# Side-chain chemistry of a minibinder against DinB

The site on damage-inducible protein DinB from Anaerolineae poses a mixed chemical problem. Its largely helical surface sets leucine, isoleucine, methionine and aromatic side chains beside histidines and charged groups, so a binder must cover nonpolar surface without stranding polar atoms.

Target sequence: MSIDYFQTLVDYNFGENRKVWDECVMRLSDEQFMHDSGYSHGSIHAEVVHMMSGDWWWISRAQGKSPQQGLKAADYPTREITRAKWDEIEAEVRGFVDGLDDAGLAAPVQYTNPRGEVIDNHVWRILLHLCNHGLIHRAEILAIAAPMGGNTFDLSMMRYLYGGRY

Starting 78-residue minibinder: SDEAVEFAAELAKKHFGVSPEEARERLRKITSPGRRAAVAQVLRIIRETKGNPDLKLFYDIAIYQLYELVFMDDDELN

Folding the sequences together gives this model.
């Protein structure tokens, strides 16, 4: 298990987040952004705050912290406020990964979940989960946006890394 | 689709030691379109990288991604 693999995976995660943000989310009207689809977390607003919350939640745990509540959509009411906070969290995740070596990637971590249970985990599992969570919710955003006429496109790690030729 | 389900079940048996019947049952329980789309994307990566030594890294990561997407608790992925 190599830190280079996880640096690539994390770079893909945030690169694709940025593409979905720029090419889908920012092209929506405020009404479309706030519209409750009745699916998943409801609005695209709620989805992006949930994704941002997941990034913060898991990077906190990777650093041995034990957050007890996620970030709330009500505290990030606009795309501008959300993006600014998400940029800070992205920098934290990227900075953490940039500071890892293979030993740090394999390191055990411990945290307490909201039910009071002590959980033993590993840095690499947390980073993988952060990226899988992002993958799921990028797909959810595009699924909510498509019926509203939102711009949608293929989400492929191989296409992101190598274009259409691999 | 049925073809995608069977491919994922074969991978689960090979890589996770899970019976195809258990893998199919877990896959059937995935109702979220976003999670289904993520599974489909990961399976596509696995097909496109399988047997290529230059892409083994991406194959191995995609196998682990499949495990988390199929067998992880929904509360941890939602």
């Amino acid at each position: 298990m190599s830190i280079d693999y996880f640096q690539t995976l994390v770079d893909y995660n945030f690169g694709e987040n940025r593409k979905v943000w720029d090419e889908c989310v920012m092209r929506l009207s405020d009404e479309q952004f706030m519209h409750d689809s009745g699916y998943s977390h409801g609005s695209i607003h709620a989805e992006v705050v949930h994704m941002m919350s997941g990034d913060w939640w898991w990077i906190s745990r990777a650093q041995g912290k034990s957050p007890q509540q996620g970030l709330k959509a009500a505290d990030y009411p606009t795309r501008e406020i959300t993006r600014a906070k998400w940029d800070e969290i992205e920098a934290e995740v990227r900075g953490f990964v940039d500071g890892l070596d293979d030993a740090g990637l394999a390191a055990p971590v411990q945290y307490t979940n909201p039910r009071g249970e002590v959980i033993d985990n590993h840095v690499w599992r947390i980073l993988l989960h952060l990226c899988n969570h992002g993958l799921i919710h990028r797909a959810e955003i595009l699924a909510i946006a498509a019926p509203m006429g939102g711009n949608t496109f293929d989400l492929s790690m191989m296409r992101y890394l190598y274009g259409g030729r691999y | 689709s049925d073809e995608a389900v069977e491919f994922a079940a074969e991978l689960a048996k090979k890589h996770f030691g899970v019976s195809p019947e258990e893998a199919r049952e877990r896959l059937r329980k995935i109702t979220s379109p976003g999670r289904r789309a993520a599974v489909a994307q990961v399976l596509r990566i696995i097909r496109e990288t399988k047997g290529n030594p230059d892409l083994k890294l991406f194959y191995d990561i995609a196998i682990y991604q499949l495990y988390e997407l199929v067998f992880m608790d929904d509360d941890e992925l939602n």

All structures and binding outcomes here are computational predictions, computed by a model and not measured in any experiment. Each round mutates the binder and compares the result with the running best.

## 1. Ala38Ile/Phe58Ile

Ala38, in binder helix 3, rests against target Leu135 and Ile136, while Phe58, in helix 4, contacts target Thr8, Met157 and Leu161. The pair is strongly disfavored by the calculation, and no reliable complex emerges. Crowding at 38 or lost aromatic surface at 58 could be responsible.

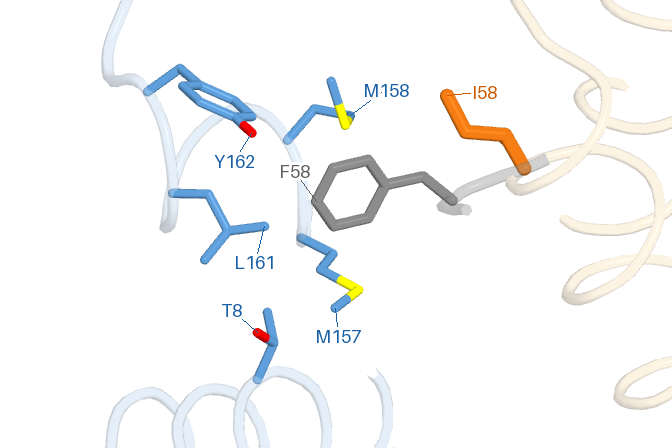
Phe58Ile near target Thr8, Met157 and Leu161, with the old side chain gray, the new one orange and target residues blue. In every panel, a dashed line is a polar contact in that particular model; only those that persist from model to model count as bonds in the text.

## 2. Gln41Trp/Glu68Lys

Gln41, in helix 3, contacts target Leu135 and Leu155 and hydrogen-bonds to the latter's backbone. Glu68, in helix 4, hydrogen-bonds to target Asn132. The predicted loss is large, and the binding mode becomes uncertain. Either the bulky indole or the charge reversal may be at fault.

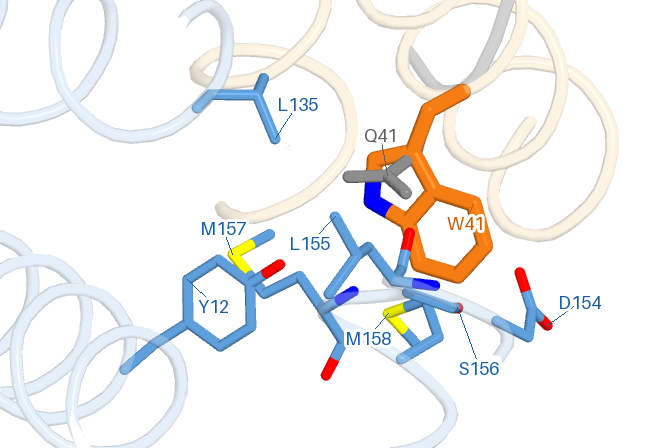
Gln41Trp, overlaid on the earlier pose, near target Tyr12, Leu135 and Leu155.

## 3. Glu48Arg

Glu48, in helix 3, lies against target Tyr166 and hydrogen-bonds to it. The variant ranks about level and is not kept. Arginine preserves both interactions, suggesting that the sign of the charge matters little here.

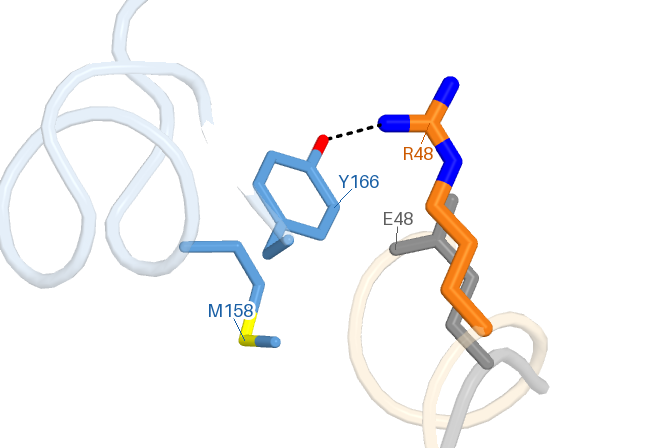
Glu48Arg beside target Met158 and Tyr166.

## 4. Glu48Ile

The same glutamate, the partner of target Tyr166, becomes a branched hydrocarbon. This comes out behind in the prediction, with no dependable placement of the binder. Isoleucine may lack the reach and polar tip that glutamate and arginine share.

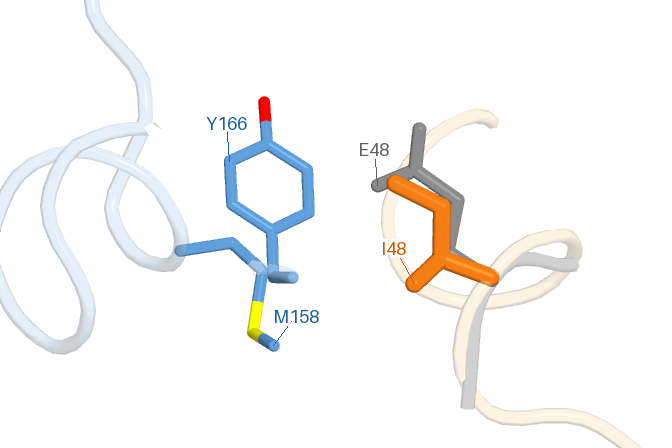
Glu48Ile beside target Met158 and Tyr166.

## 5. Lys56Pro

Lys56 begins helix 4 and has no consistent target partner. The mutation is favored by the calculation and enters the running best. Proline also stays clear of the target, but it suits a helix's first turn and may steady the backbone. Farther along, binder Gln65 and Glu68 add contacts with target Asn132, while Tyr64 and Asn78 each lose an interaction.

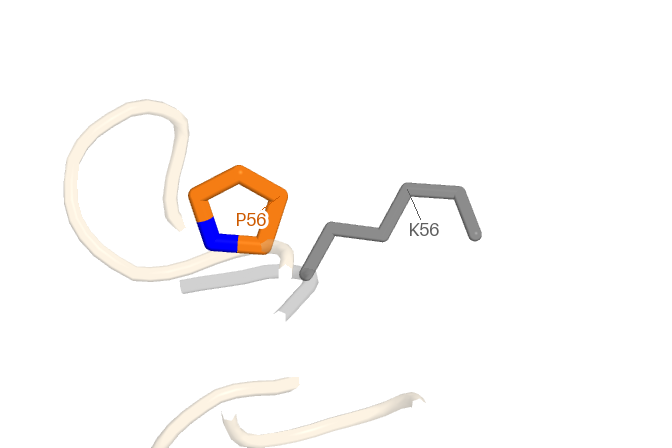
Lys56Pro, with no target residue close enough to draw.

## 6. Ala38Asp

A carboxylate replaces the methyl group facing target Leu135 and Ile136. The design ranks far worse and has no convincing bound structure. Aspartate probably needs more room than is available, and burying its charge against hydrocarbon would add a desolvation cost.

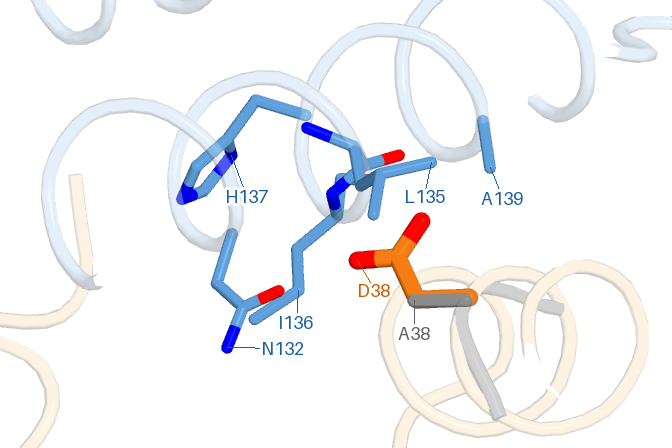
Ala38Asp, overlaid on the earlier pose, near target Leu135 and Ile136.

## 7. Arg35Tyr

Arg35, in helix 3, only grazes target Ile136 and Glu140. The result is a predicted loss. Tyrosine settles against Ile136, and contacts elsewhere increase on balance, so they do not explain the outcome. Losing a positive charge near Glu140 is one possibility.

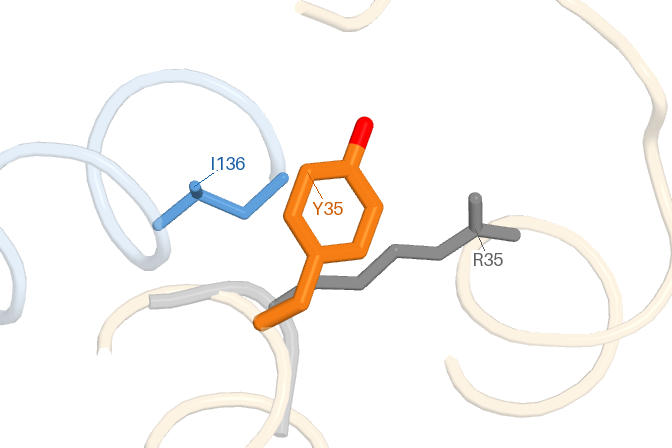
Arg35Tyr beside target Ile136.

## 8. Pro33Ile

Pro33 sits at the start of helix 3, against target Tyr39. The variant comes out ahead in the prediction and is carried forward. Isoleucine keeps that contact, reaches target Ala143 and forms a backbone hydrogen bond with Tyr39. The gain plausibly reflects wider nonpolar coverage and the backbone NH that proline lacks.

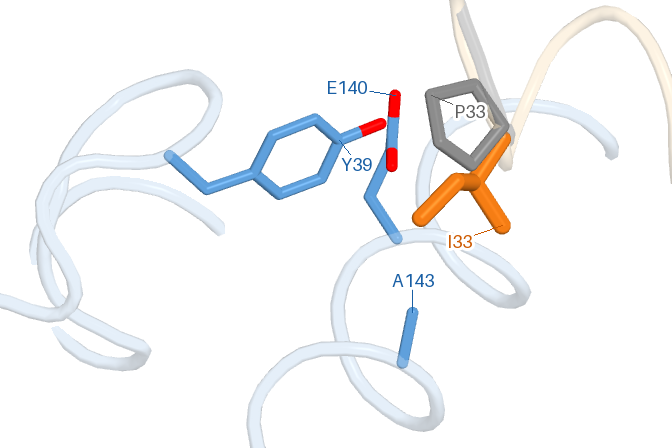
Pro33Ile among target Tyr39, Glu140 and Ala143.

## 9. Ala38Phe

An aromatic ring replaces the alanine that meets target Leu135 and Ile136. The calculation strongly disfavors it and finds no trustworthy pose. Since both a hydrophobic and a charged replacement fare badly, size is the likely constraint.

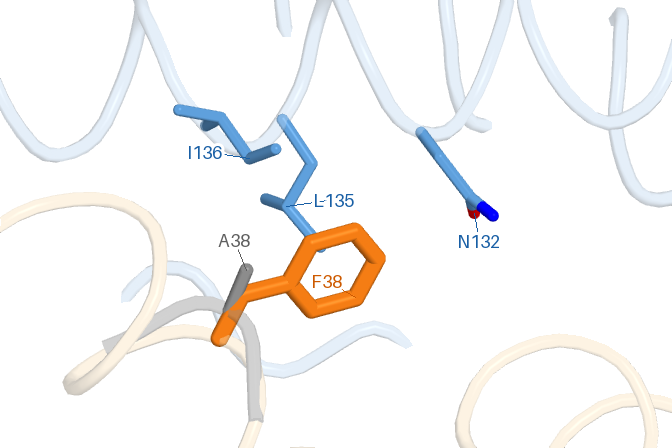
Ala38Phe near target Asn132, Leu135 and Ile136.

## 10. Gln41Ile

Gln41 now hydrogen-bonds to target Tyr12 as well as the Leu155 backbone, and still touches Leu135 and Leu155. Predicted binding is essentially unchanged, so glutamine stays. Isoleucine retains both leucine contacts without the hydrogen bonds, which suggests those bonds are dispensable.

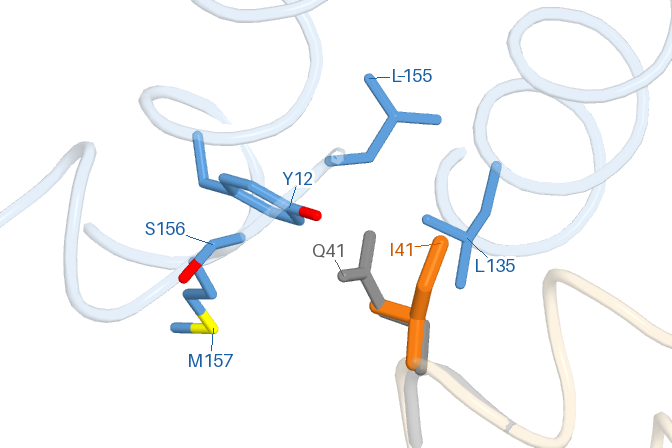
Gln41Ile near target Tyr12, Leu135 and Leu155.

## 11. Glu68Ala

In the running best, Glu68 contacts and hydrogen-bonds to target His129 and Asn132. The shortened variant ranks worse. Alanine merely brushes target Leu128 and Asn132, probably leaving this surface underfilled. Binder Ser32 also loses its hydrogen bond to target Glu140.

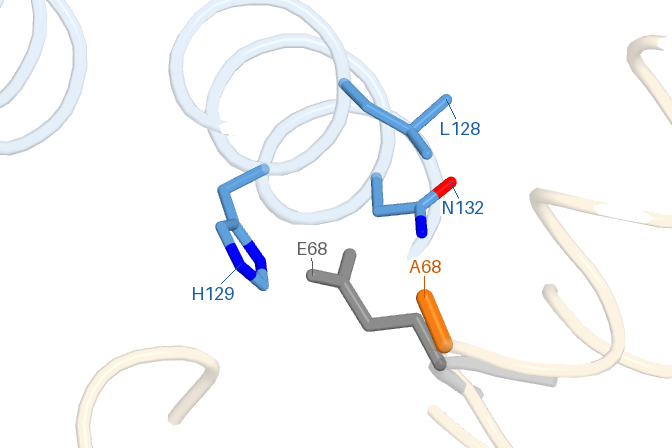
Glu68Ala near target Leu128, His129 and Asn132.

## 12. Arg44Gly/Tyr64Glu

Arg44, in helix 3, forms a salt bridge with target Asp154 but lies close to target Arg159. Tyr64, in helix 4, leans on target Trp124. Together the mutations give a predicted gain, and both join the running best.

Glu64 keeps the Trp124 contact and adds a salt bridge to target Arg125. Gly44 makes no lasting contact, and binder Gln41 loses both hydrogen bonds. The new ion pair or relief of repulsion from Arg159 could explain the gain, but neither mutation is tested alone.

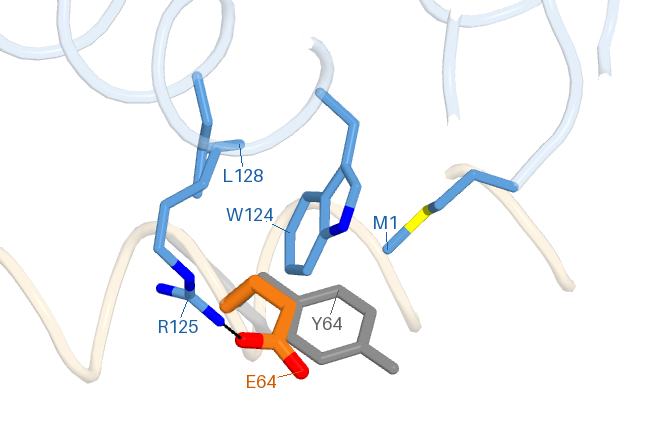
Tyr64Glu near target Trp124, Arg125 and Leu128.

## 13. Thr49Ser

Thr49, in helix 3, has only a marginal contact with target Met158. The prediction is neutral, and threonine remains. Serine loses that contact while binder Leu55 picks up Met158, so the missing methyl seems to matter little.

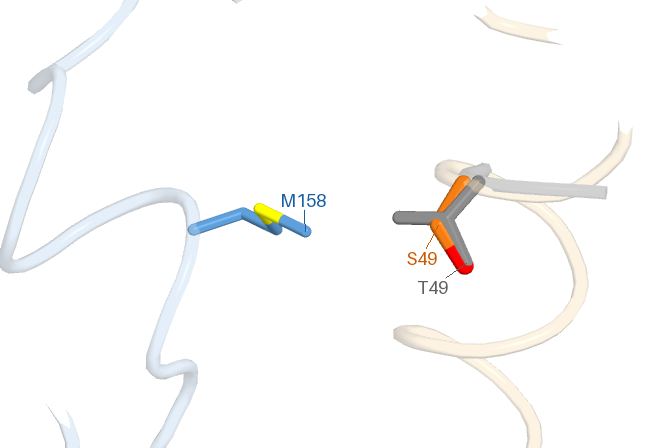
Thr49Ser beside target Met158.

## 14. Lys13Glu/Ile33Asn

Lys13, in helix 1, has no regular target contact. Ile33 covers target Tyr39 and Ala143 and makes the backbone hydrogen bond to Tyr39. This combination comes out behind in the prediction. Glu13 remains off the interface, and Asn33 only skims target Tyr39 and Glu140. Lost packing at 33 is the likelier cause, although the charge reversal at 13 may contribute.

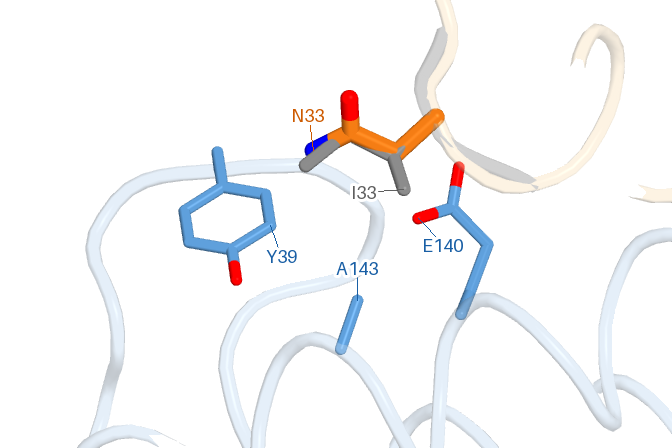
Ile33Asn among target Tyr39, Glu140 and Ala143.

## 15. Leu57Met/Glu68Arg

Leu57, in helix 4, contacts target Tyr5, and Glu68 hydrogen-bonds to target His129 and Asn132. The calculation disfavors the pair. Met57 loses hold of Tyr5, while Arg68 gives up the hydrogen bonds and lies against target Leu128 and the like-charged Arg125. Lost packing and charge repulsion are both plausible causes.

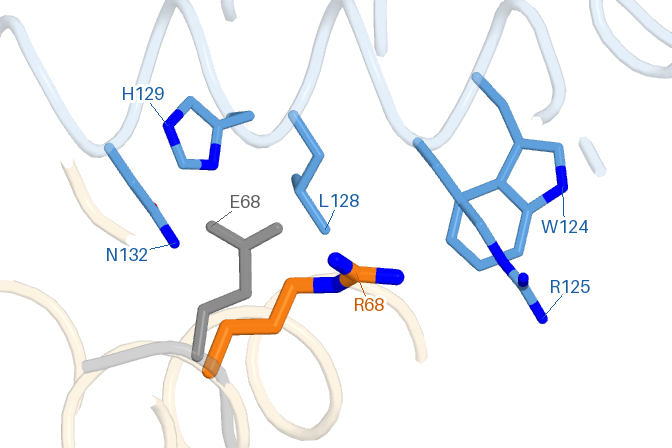
Glu68Arg near target Arg125, Leu128, His129 and Asn132.

## 16. Glu68Leu

Leucine replaces the glutamate bonded to target His129 and Asn132. The variant ranks about the same and is not adopted. Leu68 spreads across target Arg125, Leu128 and His129. Packing apparently compensates for the lost hydrogen bonds, which alanine is too small to do.

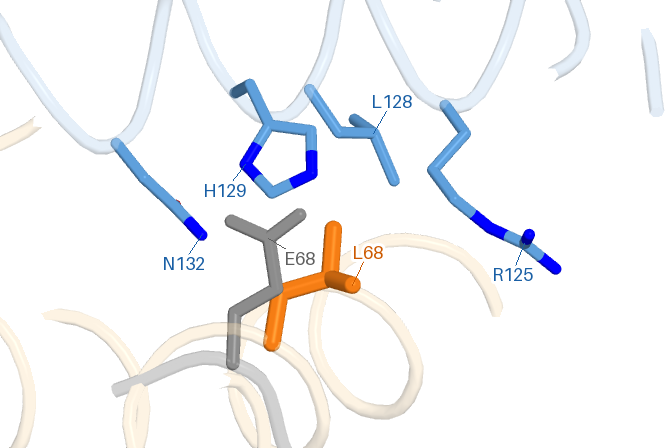
Glu68Leu near target Arg125, Leu128, His129 and Asn132.

## 17. Glu48Arg

This mutation returns in a background where Glu48 lies against target Met158. Again the calculation shows no clear change, and glutamate stays. Arginine keeps the Met158 contact, consistent with either long side chain serving here.

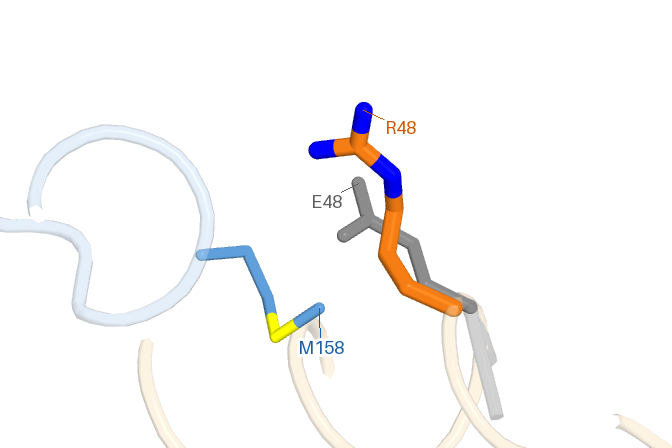
Glu48Arg beside target Met158.

## The resulting design

The best design overall comes from round 12 and carries Pro33Ile/Arg44Gly/Lys56Pro/Tyr64Glu. It ranks far better than the start, with a confidently predicted interface.

Final sequence: SDEAVEFAAELAKKHFGVSPEEARERLRKITSIGRRAAVAQVLGIIRETKGNPDLPLFYDIAIEQLYELVFMDDDELN

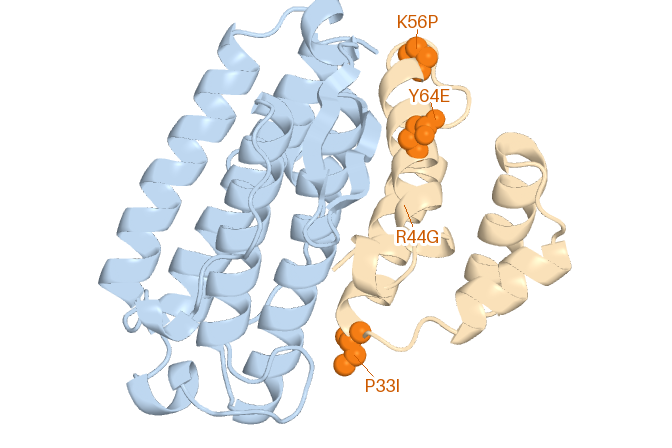
The final complex, with the target pale blue, the binder pale orange and side chains that differ from the start as orange spheres.

## What the predictions favor

Binder helices 3 and 4 carry most of the modelled interface. In helix 3, the predictions favor alanine at 38 against target Leu135 and Ile136, and at 33 a hydrophobic residue with a free backbone NH beside target Tyr39 and Ala143. Position 41 accepts glutamine or isoleucine, and 48 accepts a long side chain of either charge.

In helix 4, they favor proline at the start and a side chain at 68 large enough to cover target His129, either glutamate or leucine. Glutamate at 64, paired with target Arg125, is supported only together with glycine at 44.

Other modelled contacts are not tested individually. Binder Leu57, Phe58 and Ile61 cover the nonpolar surface around target Tyr5, and Ile45 and Phe58 meet target Met157. Binder Leu69 and Leu77 contact target Ile136, while Ser32 and Gln65 hydrogen-bond to target Glu140 and Asn132, respectively.

The calculations argue most strongly against bulk or charge at 38, and also against tyrosine at 35, isoleucine at 48 and alanine at 68. Asparagine at 33 and positive charge at 68 look unfavorable too, though that evidence comes only from double mutants.